Reading a nanobody interface on a bacterial dUTPase

The starting design is a 126-residue nanobody (VHH) modelled against the strands and loops of a bacterial deoxyuridine 5'-triphosphate nucleotidohydrolase. All structures and binding outcomes here are computed, not measured. Numbering runs sequentially along each chain, without an antibody scheme.

Target: MKIKVKKLSPDAILPEYHSEGAAGADIYCCLEKDIELKPNEIVIIPTGLAVEIPEGYELQIRPRSGLASKGIILPNSPGTIDSDYRGEIKVIVMNLSGSNFVIKKHDRIAQMVLSKFEKIEFIEVDELSPTRRGEGGFGSTGVKRKF

Starting design: QVQLVESGGGLVQAGGSLRLSCAVSGRTSGAHANGWFRQAPGKEREFVAGINTLLDSTYVADSAKGRFTISRDNAKNSVYLQMDSLKPEDTALYYCAASTILNPPDYSAPSRYQYWGQGTQVTVSS

A model of the two together, with the target as the first chain:
Amino acid sequence: MKIKVKKLSPDAILPEYHSEGAAGADIYCCLEKDIELKPNEIVIIPTGLAVEIPEGYELQIRPRSGLASKGIILPNSPGTIDSDYRGEIKVIVMNLSGSNFVIKKHDRIAQMVLSKFEKIEFIEVDELSPTRRGEGGFGSTGVKRKF
Amino acid sequence: QVQLVESGGGLVQAGGSLRLSCAVSGRTSGAHANGWFRQAPGKEREFVAGINTLLDSTYVADSAKGRFTISRDNAKNSVYLQMDSLKPEDTALYYCAASTILNPPDYSAPSRYQYWGQGTQVTVSS
């Protein structure tokens, strides 16, 4: 699918898929200089990009596993970019690693996934249909199959 | 690039007041904390006041407590330092600074600020 993208800075880099089977395109920082992020600090990272997303779609901002394994997270993941948003795409990053972490300009800080969604029409009822799970959650149906 | 331009400095008598302004321009989409620092000749730069623009929290150095107030105007993209009951020891070059860190643990540390203005001179005479 083709998506219009506007560079808000000449230094911005377009997102890239790094393999043919990749579901997400890597997102680059558009920083003027490196940022040192101490433990528990939160920063909003500019990308220098704005996009035009078709109606019925969202753009999800998701972490990269390499950063997540180092304790570098996106607190609002998955972040939703709505189809009518024309502002700069920004990535919220938090350091939970216990050590200082340096975010370099042009690092691949996140990935983006284009996704369809359905709008819900809610129908209020007094009762729901019963199921085997019922009100159970958090693994309540188990992990093993039983006959 | 983020640019910070201070104004409102000048000569004022002891006991008087000044309002410093810091106009923030450029791409500021990461700068969520502001600070005022000052430097007198032959001295190290010292923290005066800070504000977190998302949390609306403010911090004021002990030397300025009760006399100085930091504030912001998002519509004008400006940060202010209201200085009341000025003393000769307040004479310094006042710098505006901005940080991309949302929740810095130490607002008083210059290293937490990535952007700096060129400063505005405040001179307090007796």

The binder's CDR3 lies along a target strand, with L102 pairing backbone to backbone with target I42 and R112 forming salt bridges to target E36 and E41. In CDR1, R27 and S29 meet target E88, while the binder's N-terminus rests on target E32. Every substitution is in the binder, and each variant is built on and compared with the reference, the best design so far.

1. With R27L + G30Y + L102D + R112S, would the binder be predicted to hold the target more firmly? No, less firmly. The variant has no reliable pose, so only the old contacts offer clues. It removes the arginines that pair with target E88, E36 and E41, and puts a charge where L102 lies against hydrophobic target I42 and I44. Any of these could be costly. The starting design remains the reference.

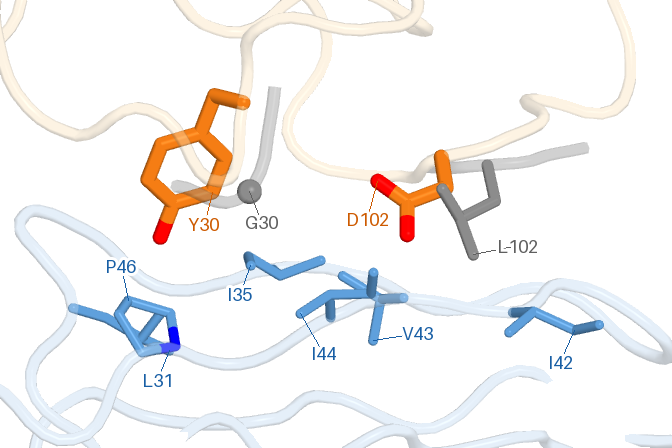
L102D and G30Y, laid onto the earlier pose near target I42, I44 and P46, with old side chains gray, new ones orange and target residues blue. These views use one predicted model apiece and draw its polar contacts as dashes; a bond that most other predictions lack is treated as absent in the text.

2. Is T100Y + P105Y a predicted gain, loss or neutral change for binding? A large gain. In CDR3, T100 only grazes the target, whereas Y100 packs against target L31, I35 and P46 and forms a backbone hydrogen bond with I44. Y105 trades proline's packing on target E41 for hydrogen bonds to P39, N40 and E41. Covering a hydrophobic patch and adding hydrogen bonds plausibly both help, though their shares cannot be separated. This becomes the reference.

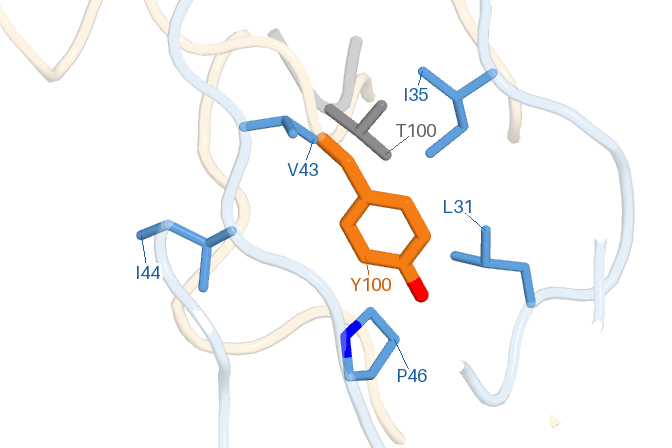
T100Y beside target L31, I35, V43, I44 and P46.

3. Would N103L + D106W strengthen the modelled grip? No, it weakens it greatly. The binder's N103 hydrogen-bonds to the backbone of target N40 and I42, which a leucine side chain cannot do. W106 merely brushes target K38 and E41, and neighbouring Y105 loses its hydrogen bonds. This stretch of CDR3 seems to need polar anchoring more than bulk. The pair is dropped.

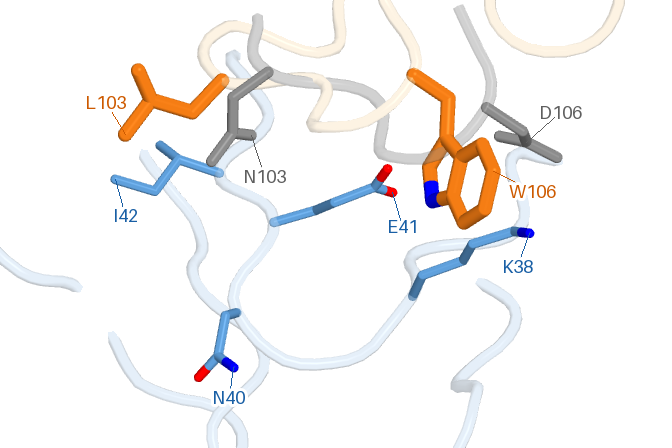
N103L and D106W with target K38, N40, E41 and I42.

4. Would G30S + Y105K be expected to hold on more firmly? Yes, more firmly. K105 gives up tyrosine's bonds to target P39 and N40, but keeps the backbone bond to E41 and packs against that residue. A positive side chain may suit this acidic neighbour, although no salt bridge appears. S30, in CDR1, scarcely reaches the target here, so the contacts explain little of the gain. Both substitutions carry forward.

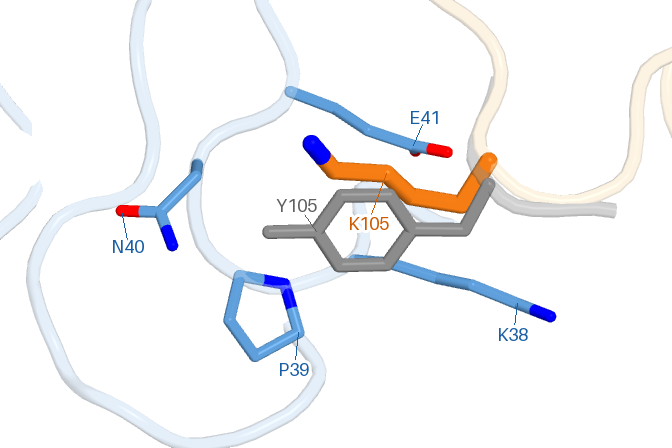
Y105K alongside target K38, P39, N40 and E41.

5. How does L54R + Y100F rate for predicted binding: gain, loss or neutral? A loss. Position 54, in CDR2, only skims target I44 before and after, and F100 keeps tyrosine's contacts. Elsewhere, the binder's R27 loses its salt bridge to target E88. That may matter, but the contacts do not show which substitution is responsible. The reference stands.

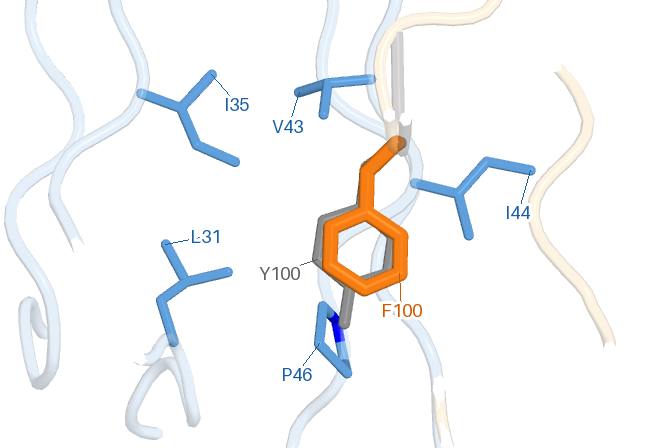
Y100F among target L31, I35, V43, I44 and P46.

6. Does D106S + R112Y tighten the computed grip? No, it loosens it sharply. In the reference, D106 forms a salt bridge with target K38, while R112 pairs with target E41 and hydrogen-bonds to the backbone of E36. Neither neutral replacement keeps a steady contact, and the binder's K105 also lets go of target E41. Losing this charge complementarity is the likely cause. Neither substitution is kept.

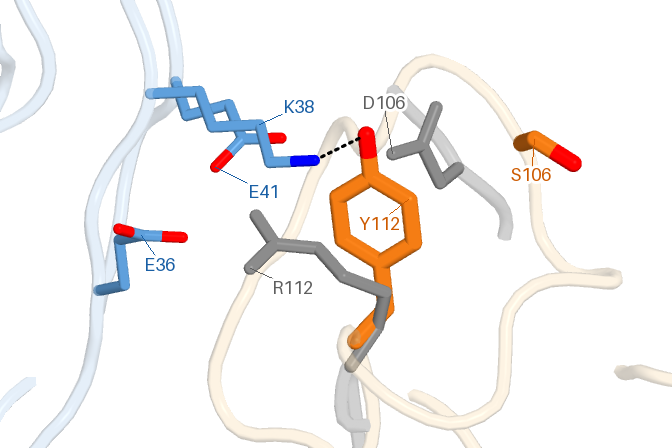
R112Y and D106S near target E36, K38 and E41.

7. Given Y107P + A109L + Y115F, is the binder predicted to hold more firmly? Yes, it is. None of the three new CDR3 residues makes a steady contact, and the packing of Y115 on target E32 disappears. The contacts do not explain the result; an effect on loop shape is only a possibility. This variant takes over as the reference.

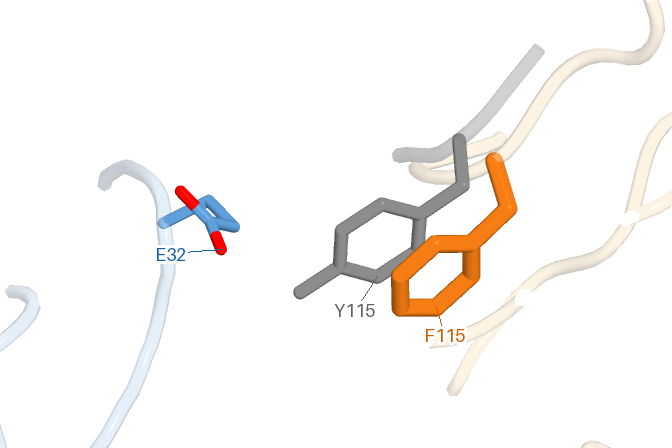
Y115F and target E32.

8. Does R27L + Y100F count as a predicted gain, a loss or neither? A loss. Leucine cannot replace the salt bridge from R27 to target E88, while F100 again preserves tyrosine's contacts. Both F100 variants lack that bridge, so their losses could reflect either the missing charge pair or the missing tyrosine hydroxyl. The reference keeps R27 and Y100.

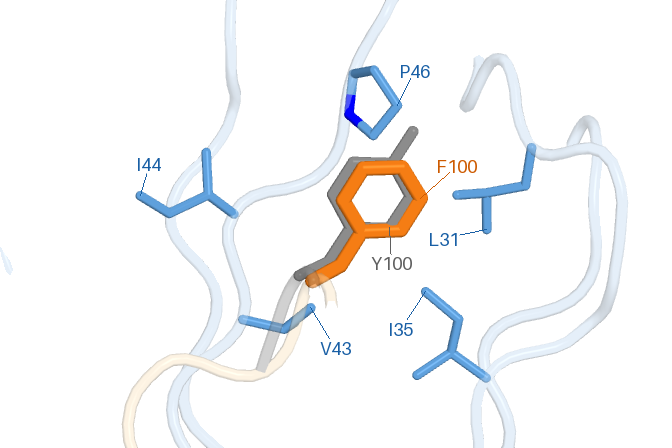
Y100F against target L31, I35, V43, I44 and P46.

9. Would K105N + D106L give a stronger predicted grip? No, a weaker one. N105 retains the backbone bond to target E41 and adds a hydrogen bond to the backbone of P39, but no longer packs on K38 or N40. L106 loses aspartate's salt bridge to target K38. The added bond apparently does not make up for the lost charges and packing, and the reference is unchanged.

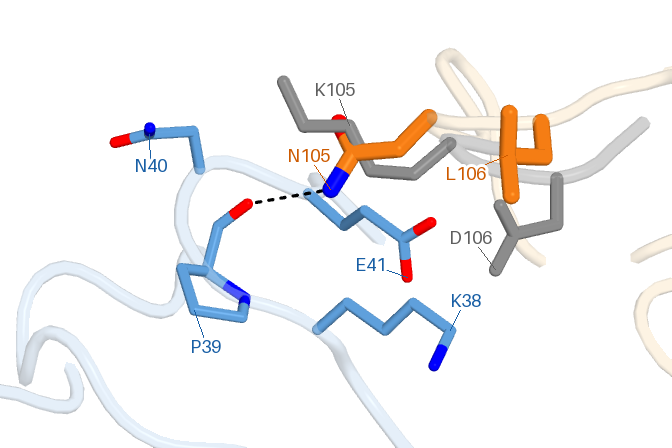
K105N and D106L by target K38, P39, N40 and E41.

10. Would the modelled binder hold tighter with I101T + R112W? No, far less tightly. In CDR3, the smaller, polar T101 loses isoleucine's packing on target I35 and V43. W112 loses arginine's bonds to target E36 and E41, and the binder's K105 and D106 shed contacts too. As in variant 6, an aromatic ring seems a poor stand-in for arginine. The variant is set aside.

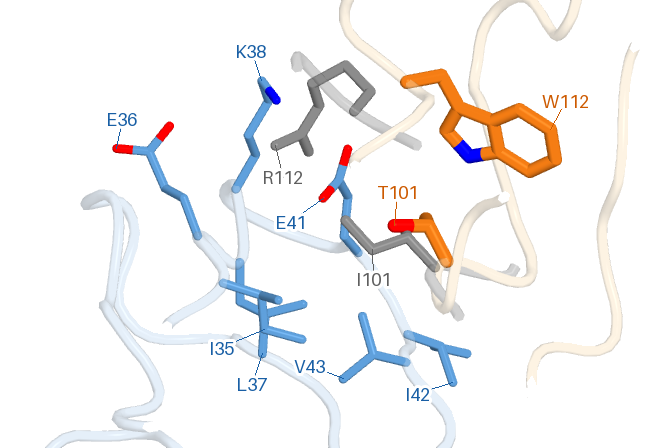
I101T and R112W with target I35, E36, K38, E41 and V43.

11. For computed binding, is A31L + A33V + L102F + F115W a gain, a loss or neutral? A gain. F102 keeps the backbone pairing with target I42 and lays a larger hydrophobic surface on I42 and I44, while W115 restores packing on target E32. The binder's L31 and V33 make no steady contact, but nearby S29 gains bonds to target E88 and K90. No one substitution can take the credit. The salt bridge from D106 to target K38 vanishes, which suggests it is dispensable. All four enter the reference.

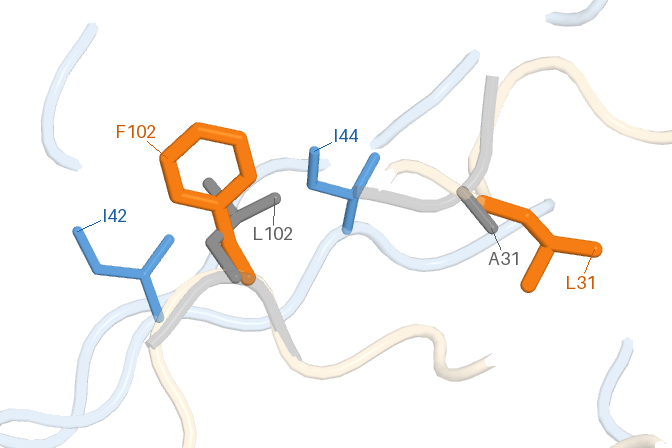
L102F and A31L, with target I42 and I44.

12. Is S30H + I101L + Y113Q expected to strengthen the grip? No, it weakens it considerably. H30 packs on target I44 and P46 just as S30 now does, and Q113 makes only glancing contact. L101 shifts from target I35 and E41 to V43, while the binder's Y100 loses target P46. Side-chain shape at 101, or crowding at 30, may be disturbing the hydrophobic patch. The reference stays.

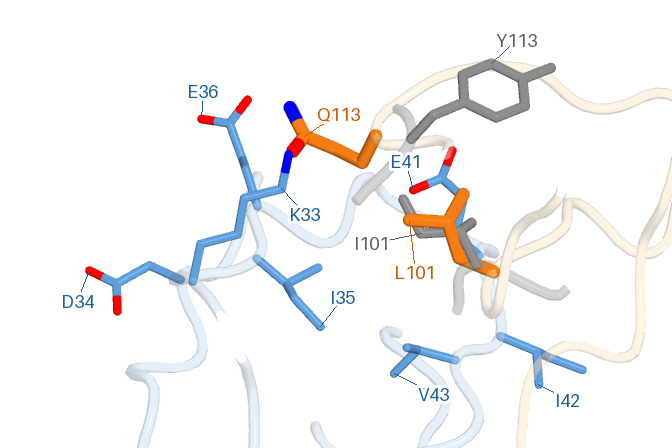
I101L and Y113Q near target K33, D34, I35, E41 and V43.

13. Would L54D + D56G make the predicted hold firmer? No, less firm. Neither CDR2 position has steady contact with the target before or after. CDR1 loses some packing on target L8, I44 and K90 while other contacts appear, so any effect looks indirect and has no clear explanation. These substitutions are not retained.

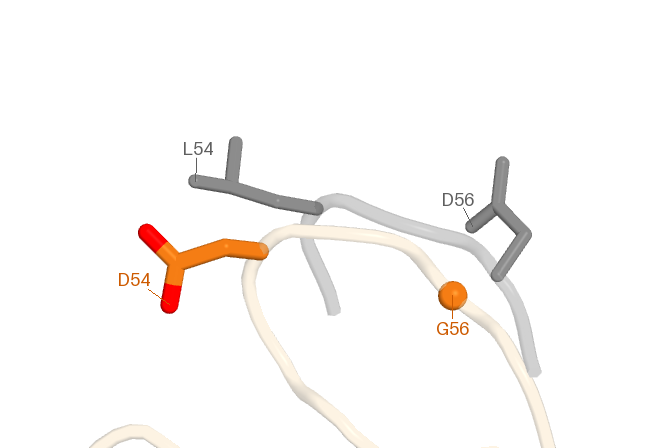
L54D and D56G, with no target residue close enough to be drawn.

14. Gain, loss or neutral: what is predicted for R27H + S29K + P104K + Q114V? A large loss, with no dependable pose. The substitutions replace both CDR1 partners of target E88, alter a proline that may shape CDR3, and shorten Q114, which packs on target I35. Placing lysine at 29 could also repel target K90. The causes cannot be separated, and the reference holds.

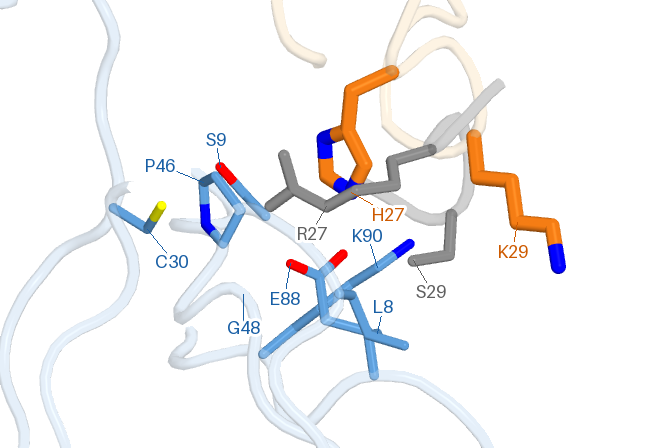
R27H and S29K near target L8, E88 and K90.

15. Would S30A + I101L + R112E improve the modelled grip? No, it weakens it severely, and the model cannot place the binder with confidence. Glutamate at 112 would face acidic target E41 where arginine forms a salt bridge, making repulsion a plausible cause despite nearby target K38. The other two substitutions could disturb packing on target I35, I44 and P46. None carries forward.

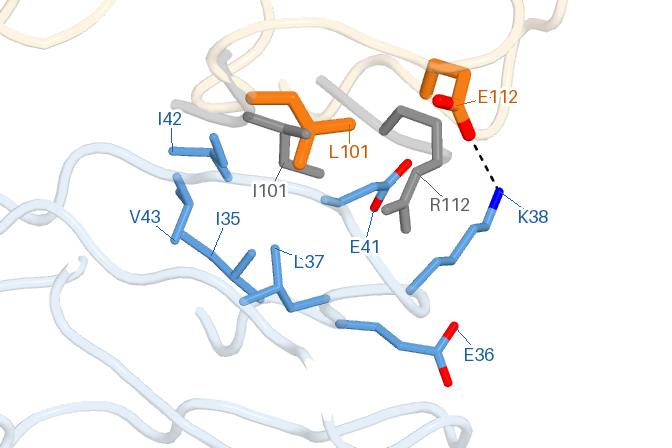
I101L and R112E beside target I35, E36, K38 and E41.

16. With Y100R + N103R, would the binder be expected to hold more firmly? No, far less firmly, and no convincing pose emerges. R100 would bring a charge onto the hydrophobic patch of target L31, I35 and P46. R103 is probably too long to reproduce asparagine's bonds to the backbone of target N40 and I42. The reference is retained.

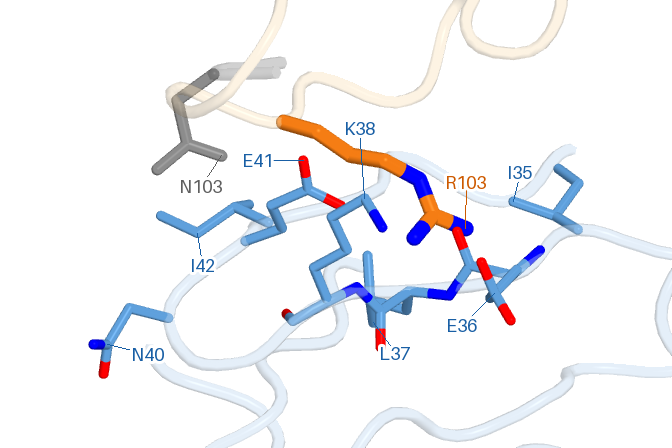
N103R, laid onto the earlier pose near target N40, E41 and I42.

The best design overall is variant 11, which has a confidently modelled interface and is predicted to bind far better than the start. It carries G30S + A31L + A33V + T100Y + L102F + P105K + Y107P + A109L + Y115W.

Final design: QVQLVESGGGLVQAGGSLRLSCAVSGRTSSLHVNGWFRQAPGKEREFVAGINTLLDSTYVADSAKGRFTISRDNAKNSVYLQMDSLKPEDTALYYCAASYIFNPKDPSLPSRYQWWGQGTQVTVSS

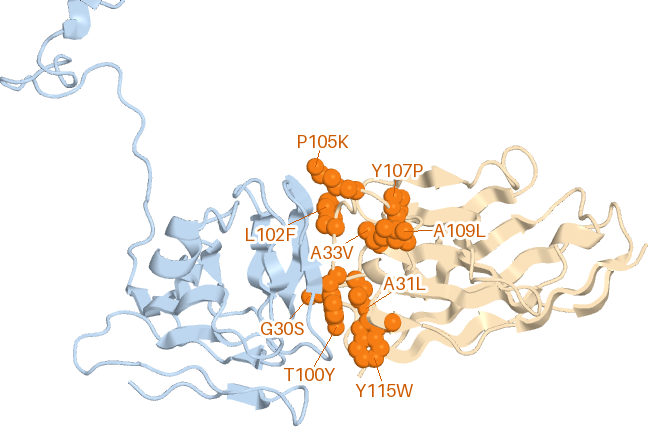
The whole final complex, with the target pale blue, the binder pale orange and side chains that differ from the start as orange spheres.

The predictions favor a CDR3 that pairs its backbone with target I42 and I44 and covers the surrounding hydrophobic surface: tyrosine at 100 over target L31, I35 and P46, isoleucine at 101 against I35, and phenylalanine at 102 over I42 and I44. Beside that core, they favor asparagine at 103 for the target backbone, lysine at 105 near target E41, and arginine at 112 to bridge to it. At the edges, R27 and S29 engage target E88, and W115 rests on target E32.

They disfavor charges on the hydrophobic patch, long or nonpolar replacements for N103, and the loss of either R27 or R112. Even conservative swaps at 100 and 101 appear only in variants predicted to bind less well. Because every variant combines substitutions, these preferences are inferences from patterns, firmest where they recur, as for arginine at 112.